# How a nanobody meets a Pseudomonas hydrolase

The starting design is a 114-residue nanobody whose three CDR loops and neighbouring framework lie against an alpha/beta fold hydrolase from Pseudomonas. Nothing here is measured in a lab: every structure and every outcome is computed.

Target sequence, possibly one domain of the full protein: MDSALTALKRRFNVEAFELVGHSGGGEVALVLAGMRDDVDQVQTIAGNVDPVFWTKLHKLSPLKAPITPLAYKARLAQIPQRHIVGSNDPVVPPSVAQAYSAQLDGSCVEIVVVDATHNDGYGTLWNRFSTTPLLCKSR

Starting nanobody: QVQLQESGGGLVQAGGSLRLSCAASGSVSNIYSMGWYRQAPGKQREFVAISRRYAENYAGSVKGRFTISRDNAKNTVYLQMNSLEPEDTAVYYCNVVPGIDLYWGQGTQVTVSA

This is the structural model for those sequences.
């Protein structure tokens, strides 16, 4: 994915990206944002943004040497990001985003809890979030 | 090892201006980001501004009044603070991310009188 983004940047002569990720794609989006210096903002939808916490929550075997968003917490704390989570999501509940945000300075992190499940309830809301500016705030 | 030297704080009347500086030295090749946070008495430390290679971000409360800039040859970040208000009174901390780790300065006091 990283090399694909670099190729797109060169081909279309763009300087930066805004990434959006759903579920496991949320993890990928945040890792890419931490690895790169050209990701301006990130949004996730039901994103598994803290896979270590998620694994513990579901009583699964711990990941062996994982590449996770929190490996880049100093960098990610500086990137405007919105994590849209469903109040009725049994797969990736709001506590995953909350655990993530607690591990870093959350000034640039917005968690938005909406009436949704893991896959449903976001469709009518996305037009609002895709056009709403992301800002870093005082906490 | 990274050392940060902040300067430029002080006392200023409301509506006035100050310029903060922070110079990074030591193991500082290829700095990812440099920026500013602040902490008022009895409050949590809050984000002010950050300069990354392709992006600058500001807290909403300072956007339009504060400008971050960076001299990469000197590994120095600046914060130009205009239209200062008493609510901007705080200790301002420089931060730097030279790789994936975060380093903090000692802080410089900014006091804005009514």
């Amino acid at each position: 994915m990283d090399s694909a983004l670099t190729a797109l940047k060169r081909r279309f002569n763009v300087e930066a990206f805004e990434l959006v990720g759903h579920s496991g794609g949320g993890e990928v989006a945040l890792v890419l944002a931490g690895m790169r210096d050209d990701v301006d903002q990130v949004q996730t939808i039901a994103g598994n943004v803290d896979p270590v916490f998620w694994t513990k929550l579901h009583k699964l075997s711990p990941l062996k040497a994982p590449i996770t968003p929190l490996a880049y917490k100093a960098r990610l704390a500086q990137i405007p990001q919105r994590h849209i989570v469903g109040s009725n999501d049994p797969v990736v509940p709001p506590s995953v985003a909350q655990a993530y945000s607690a591990q870093l300075d959350g000034s640039c992190v917005e968690i938005v809890v909406v009436d949704a499940t893991h896959n449903d309830g976001y469709g009518t809301l996305w037009n609002r979030f895709s056009t709403t500016p992301l800002l870093c705030k005082s906490r | 090892q990274v050392q940060l030297q902040e300067s430029g704080g002080g006392l200023v009347q409301a509506g006035g201006s100050l310029r903060l500086s922070c110079a990074a030295s030591g193991s500082v090749s290829n700095i990812y980001s440099m920026g500013w946070y602040r902490q008022a008495p009895g409050k949590q430390r809050e984000f002010v501004a950050i300069s990354r290679r392709y992006a600058e971000n500001y807290a909403g409360s300072v956007k339009g009044r504060f400008t971050i800039s960076r001299d990469n040859a000197k590994n120095t970040v600046y914060l130009q603070m205009n239209s200062l208000e008493p609510e901007d009174t705080a200790v301002y901390y420089c931060n730097v991310v030279p790789g994936i780790d975060l380093y903090w300065g000692q802080g410089t006091q900014v006091t804005v009188s009514a």

Residues are numbered sequentially along each chain, without an antibody numbering scheme. The binder's CDR1 and CDR3 meet a helical stretch of the target that includes Y72, A74, R75 and Q78. CDR2 reaches the target's acidic loop around D37 and D38, and also touches Q78, I79 and P80. The framework lies along the target's D105, S107, C136 and S138. Every mutation is in the binder, and each variant is built on the running best and compared with it.

## CDR1 and CDR2 around the target's Q78

After Y32R, in CDR1, the predicted affinity for the target is lower. The tyrosine rests against the target's D37 and R75, whereas the arginine variant has no reliable placement. Arginine might pair with D37, but it gives up the ring and brings a positive charge near R75, either of which could be costly. The starting design remains the running best.

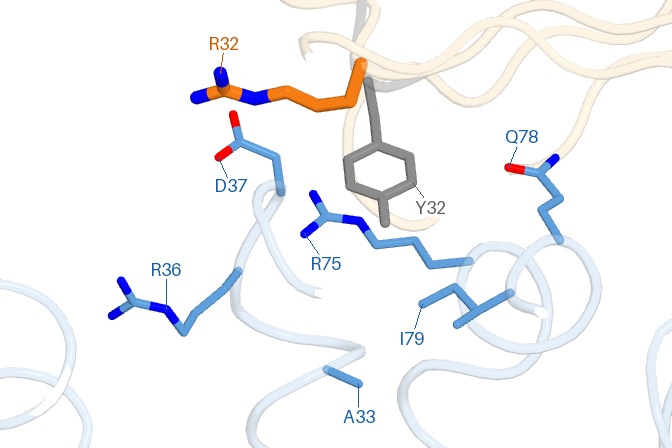
Y32R laid onto the earlier design's pose near D37, R75 and Q78, with the old side chain gray, the new one orange and the target's residues blue. These views use one predicted model apiece and draw its polar contacts as dashes; only those that persist from model to model count as bonds in the text.

Checked in silico, Y32R combined with S33I and I50R looks like a downgrade. Besides replacing the ring, this variant removes the hydroxyl of the binder's S33, a hydrogen-bond partner of the target's Q78, and puts a charge where I50 leans on that glutamine. No dependable pose emerges. Y32R is already unfavorable alone, so the other two mutations cannot be judged, and none is kept.

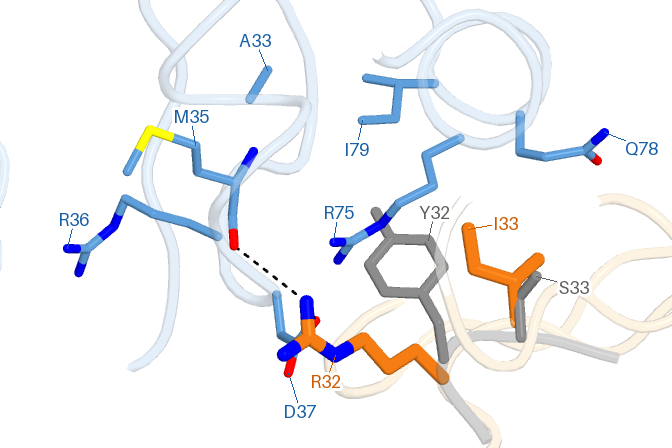
Y32R and S33I, with the target's D37, R75, Q78 and I79 among the residues drawn.

The model suggests that I50V, in CDR2, leaves affinity higher than before. Valine is one carbon smaller than isoleucine and still sits against the target's Q78, while the binder's N57 gains a hydrogen bond to the Q78 backbone. The smaller side chain may let CDR2 settle closer. This variant becomes the running best.

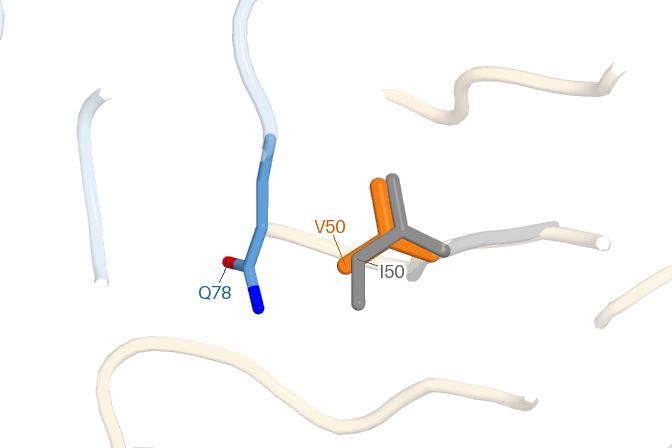
I50V beside the target's Q78.

After N57S, also in CDR2, the computed affinity is about the same. Asparagine makes that new backbone hydrogen bond and contacts the target's P80, while the shorter serine only grazes the target's Q78, P80 and C136. The contacts do not explain why this costs so little, and they caution against crediting the previous gain to that bond alone. N57 stays.

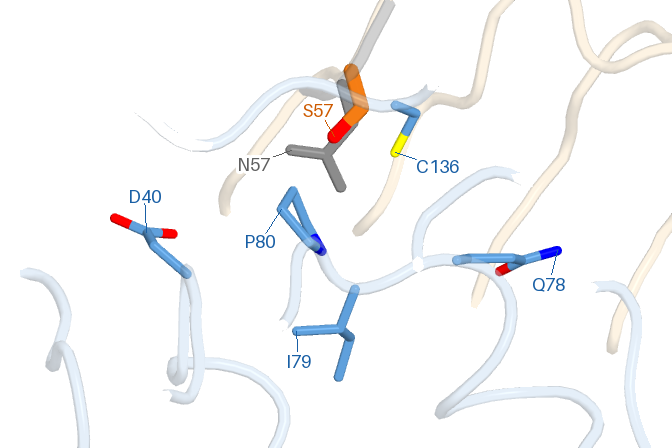
N57S near the target's Q78, P80 and C136.

## CDR3 on the helix and CDR2 at the acidic loop

In silico, L102Q in CDR3 looks like an upgrade. Leucine only brushes the target's A74 and Q78, but glutamine settles against A74, and the binder's N95 gains a hydrogen bond to Q78. An unbranched side chain with a polar tip plausibly suits this spot, offering its carbons to the alanine while tolerating water and polar neighbours. L102Q joins the running best.

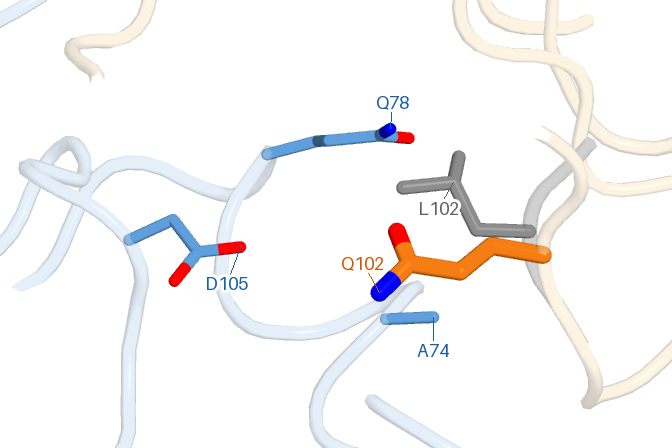
L102Q with the target's A74, Q78 and D105.

The model suggests that R53K, in CDR2, raises affinity. Arginine both lies against the target's D37 and forms a salt bridge with it, and lysine keeps only the salt bridge. Elsewhere, the binder's R45 gains a salt bridge with the target's D105, Y54 reaches the target's E15, and K63 meets the target's R139, although the binder's R52 loses touch with I79. The benefit may come from a broader adjustment that the slimmer lysine permits. R53K is carried forward.

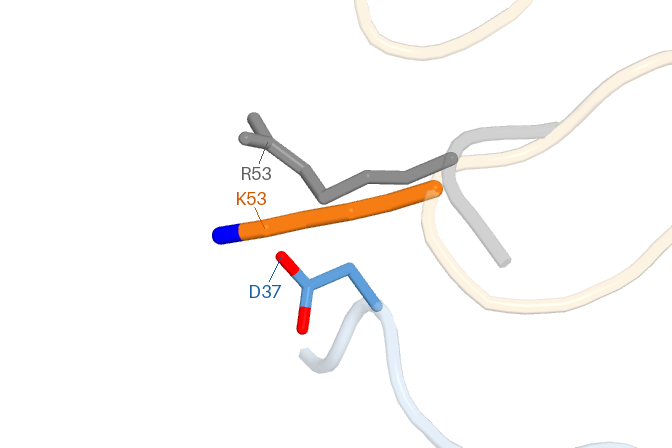
R53K next to the target's D37.

After N95Y, at the base of CDR3, the predicted affinity is far lower. The asparagine hydrogen-bonds to the target's Q78, and with tyrosine the complex cannot be placed with confidence. A large ring probably cannot reproduce the small amide's geometry and may crowd Q78. N95 is retained.

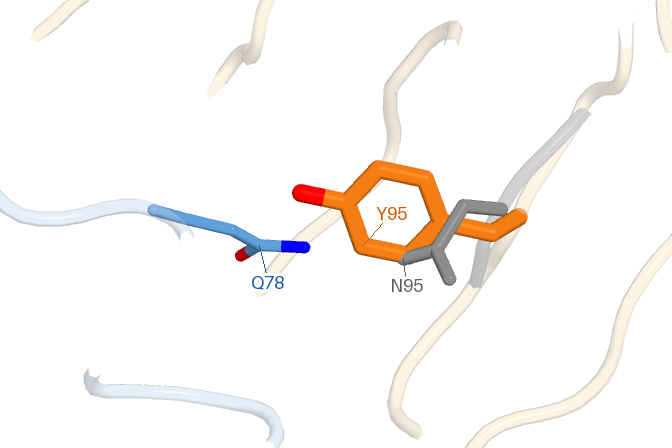
N95Y laid onto the earlier design's pose beside the target's Q78.

Tested computationally, I100T in CDR3 looks like a downgrade. Both side chains touch the target's Y72, but threonine offers that ring less nonpolar surface, which may explain the loss. Contacts also shift at a distance. The binder's E46, R52 and K53 gain some, but its Y37 leaves the target's G106, its R45 loses the salt bridge with D105, and its Y58 loses a backbone hydrogen bond with C136. Isoleucine stays.

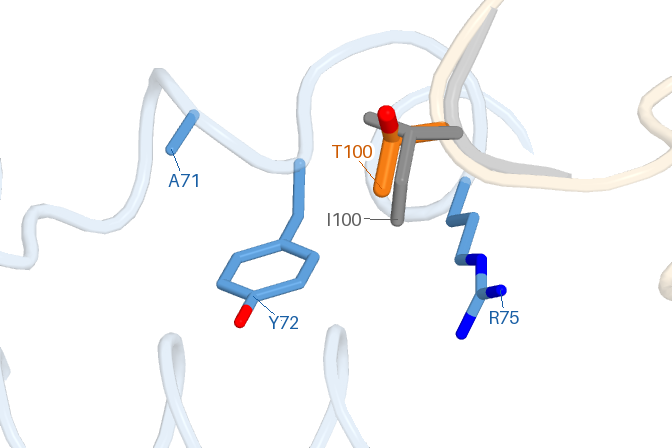
I100T with the target's A71, Y72 and R75.

## The end of CDR2 beside the target's C136

The model suggests that Y58D leaves affinity much lower than before. In the running best, the binder's Y58 pairs backbone to backbone with the target's C136, and the aspartate variant finds no trustworthy pose. Aspartate has the same backbone atoms, so the side chain presumably matters indirectly, perhaps by supporting the local shape of the binder. The mutation is dropped.

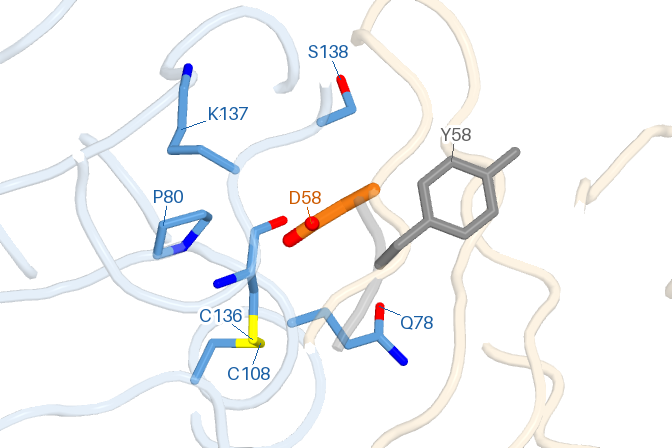
Y58D laid onto the earlier design's pose near the target's P80, C108, C136 and S138.

## CDR1 and its neighbours between D37 and R75

After Y32E, the expected affinity is far lower. The tyrosine's contacts with the target's D37 and R75 give way to an unresolved binding mode. Glutamate could pair with R75 but would face the like charge of D37. With both charge signs now unfavorable, loss of the ring is the simpler shared explanation. Tyrosine stays.

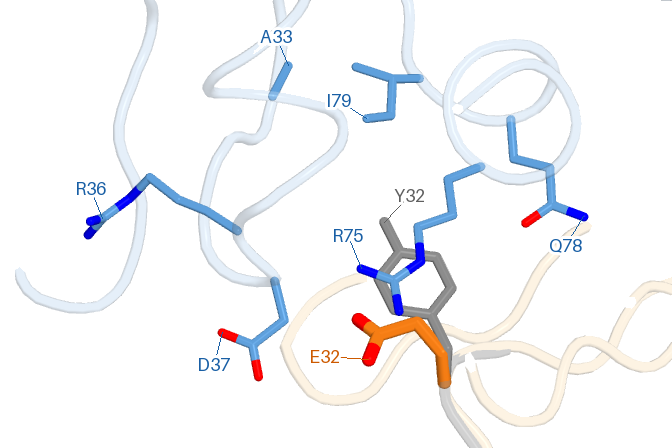
Y32E laid onto the earlier design's pose near the target's D37 and R75.

Checked in silico, Y32L looks like a major downgrade. Leucine brings no charge to the target's D37 and R75, yet this variant also lacks a reliable placement. Hydrophobicity alone therefore seems insufficient, and the site may need a flat aromatic face, which can lie along an arginine as a branched side chain cannot. The running best is unchanged.

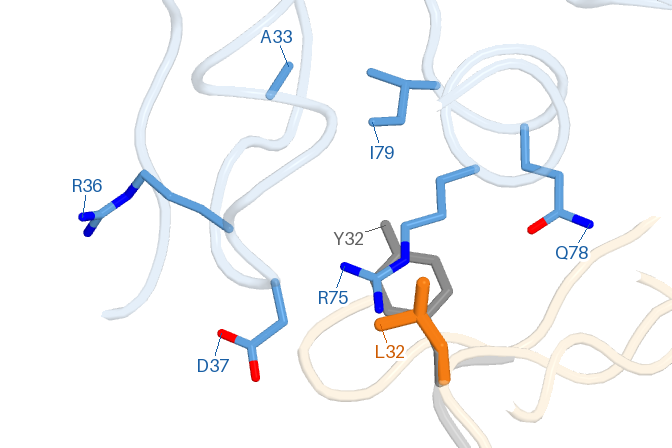
Y32L laid onto the earlier design's pose among the target's D37, R75, Q78 and I79.

The model suggests that Y32D, R52I and G99Y together leave affinity far lower. The ring goes again, isoleucine cannot replace the side-chain hydrogen bond from the binder's R52 to the target's V39 backbone, and tyrosine adds bulk where the CDR3 glycine's backbone bonds to the target's R75. No convincing pose remains. Any of the three could be responsible, and all are discarded.

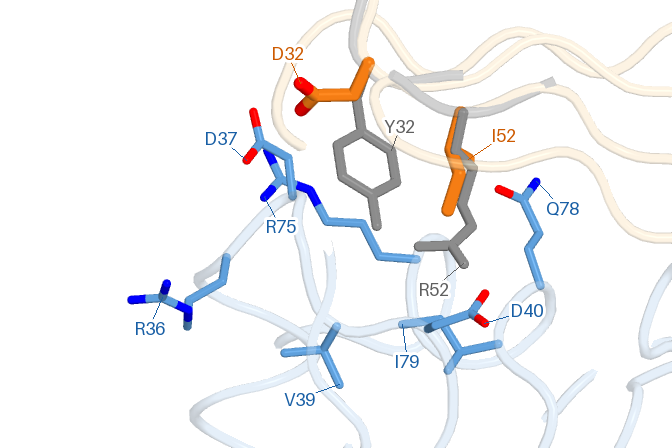
R52I and Y32D laid onto the earlier design's pose near the target's D37, V39, D40 and R75.

After Y54S, Y58Q and I100L together, the predicted affinity is much lower. In CDR2, Y54 covers the target's E15, D37 and D38, whereas serine hydrogen-bonds to the D37 backbone. Glutamine at binder position 58 keeps only a faint contact with the target's C136, without the backbone pairing. In CDR3, leucine still meets the target's Y72 and adds R75. The binder's K53 now lies against D37 without its salt bridge, and its K63 leaves the target's R139. The lost polar contacts may explain the drop, but no single mutation can be blamed, and none is kept.

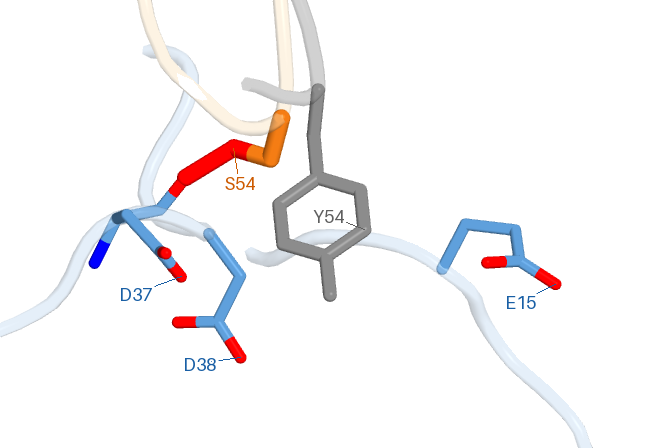
Y54S with the target's E15, D37 and D38.

In silico, the combination of Y32F, Y54S and E56M looks like an upgrade. Phenylalanine keeps the ring against the target's D37 and R75 and also reaches Q78 and I79. Serine 54 now touches the target's D38 and hydrogen-bonds to D40. Position 56, in CDR2, has no lasting target contact as either glutamate or methionine. Meanwhile, the binder's S33, R52 and K53 gain close contact with Q78, I79 and D37 respectively, and its V50 loses contact with Q78.

The result fits a need for an aromatic ring at position 32 and shows that Y54S can be tolerated, but it does not isolate which mutation helps. All three enter the running best.

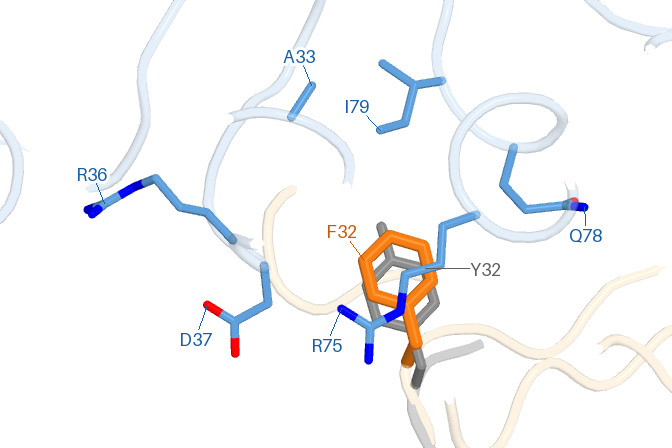
Y32F among the target's D37, R75, Q78 and I79.

## Around the target's Q78 and C136

The model suggests that S33R, in CDR1, leaves affinity far lower than before. The small serine sits directly against the target's Q78, and the arginine variant has no well-defined pose. There is probably too little room for a long, charged side chain, a reading also compatible with the earlier variant carrying the bulkier S33I. Serine stays.

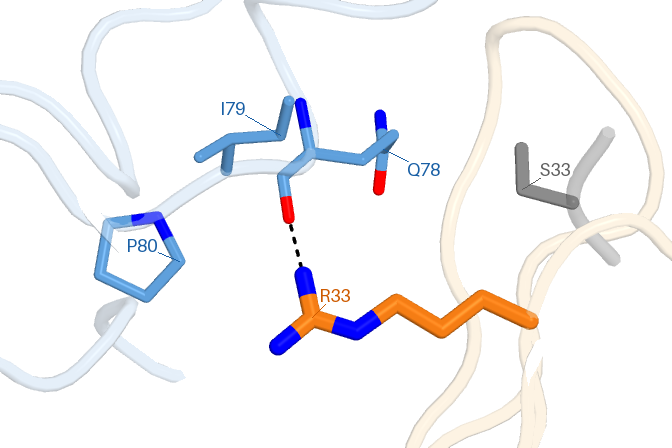
S33R near the target's Q78, I79 and P80.

After Y58S, the computed affinity is lower. By now the tyrosine makes only slight contact with the target's C136, and serine does the same. The binder's F47 gains contact with the target's S107, while its K63 loses R139. The direct contacts explain little, which again hints at a supporting role for the tyrosine. Y58 is retained.

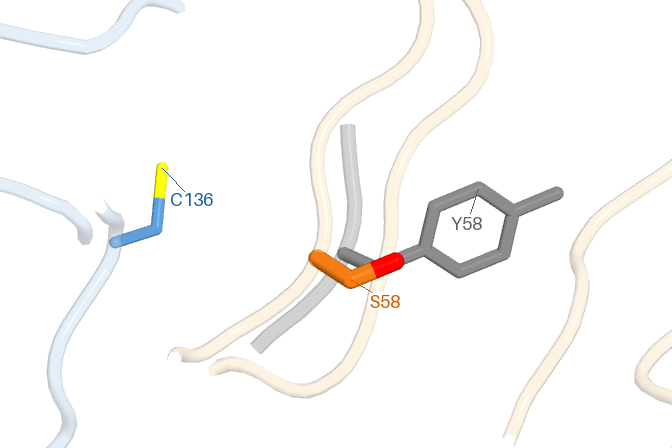
Y58S beside the target's C136.

Checked computationally, R52S with Y58F and D101N looks like a severe downgrade. In the running best, the binder's R52 hydrogen-bonds to the backbone of the target's V39, D40 and Q78 and lies along Q78 and I79, a span that serine is too short to cover. The binder's Y58 and its CDR3 residue D101 only skim the target's C136 and A74 respectively. The variant cannot be placed reliably. Losing the arginine is the likeliest cause, though it is not isolated, and all three mutations are dropped.

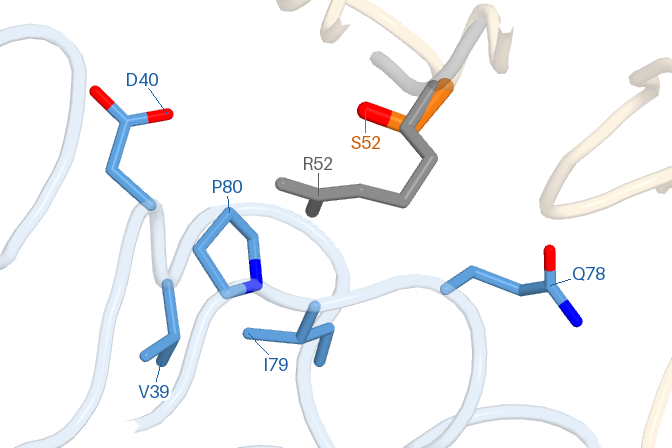
R52S laid onto the earlier design's pose near the target's V39, D40, Q78 and I79.

The model suggests that V97M, in CDR3, leaves affinity much lower. Valine fits against the target's A74 and Q78, while methionine yields no credible pose. Both are nonpolar, so shape is the probable problem: the longer chain may hold CDR3 away from the helix. Valine stays.

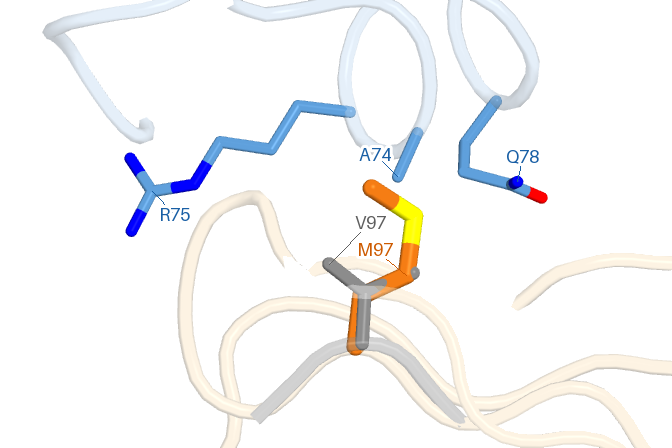
V97M laid onto the earlier design's pose against the target's A74, R75 and Q78.

## What this target asks of a binder

The best design overall carries Y32F, I50V, R53K, Y54S, E56M and L102Q. It is predicted to bind far better than the starting design, although its modelled interface is only moderately confident.

Final nanobody: QVQLQESGGGLVQAGGSLRLSCAASGSVSNIFSMGWYRQAPGKQREFVAVSRKSAMNYAGSVKGRFTISRDNAKNTVYLQMNSLEPEDTAVYYCNVVPGIDQYWGQGTQVTVSA

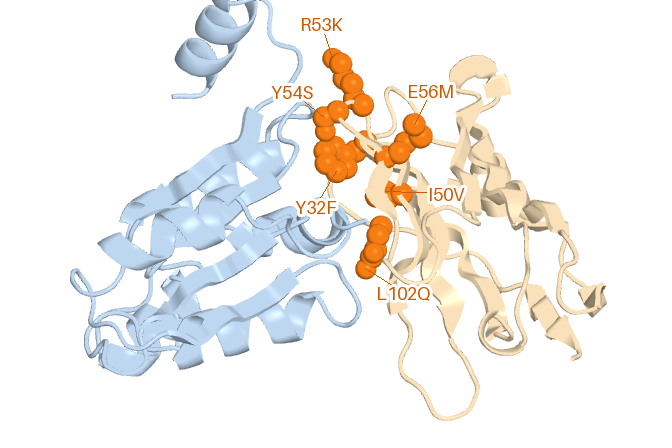
The whole final complex, with the target pale blue, the binder pale orange and the side chains that differ from the start as orange spheres.

The predictions favor a close fit around the target's Q78, which the binder's F32, S33, Y37, R52 and V97 all contact. Position 32 appears to need an aromatic ring against the target's D37 and R75. Nearby, compact side chains are preferred: serine at 33, valine at 50 and 97, and asparagine at 95. Along the target's helix, the model favors isoleucine at 100 against Y72 and glutamine at 102 against A74, with glycine 99 bonding through its backbone to R75.

At the target's acidic loop, the favored design uses R52 to reach backbone groups, K53 to pair with D37, and S54 to bond with D40. Lysine is preferred to arginine at 53 even though it ends up near the target's like-charged K9. The evidence for R52, S54 and G99 comes from contacts and combined mutations, so it is less direct. On the framework side, the binder's F47 meets the target's G106, C108 and C136, and its K63 meets S138 and R139. Position 57 accepts asparagine or serine.

The predictions argue against a charged or aliphatic replacement for the ring at 32, added bulk at 33, 95 or 97, and a smaller polar residue at 100. They also favor keeping tyrosine at 58, despite how little of the target it touches.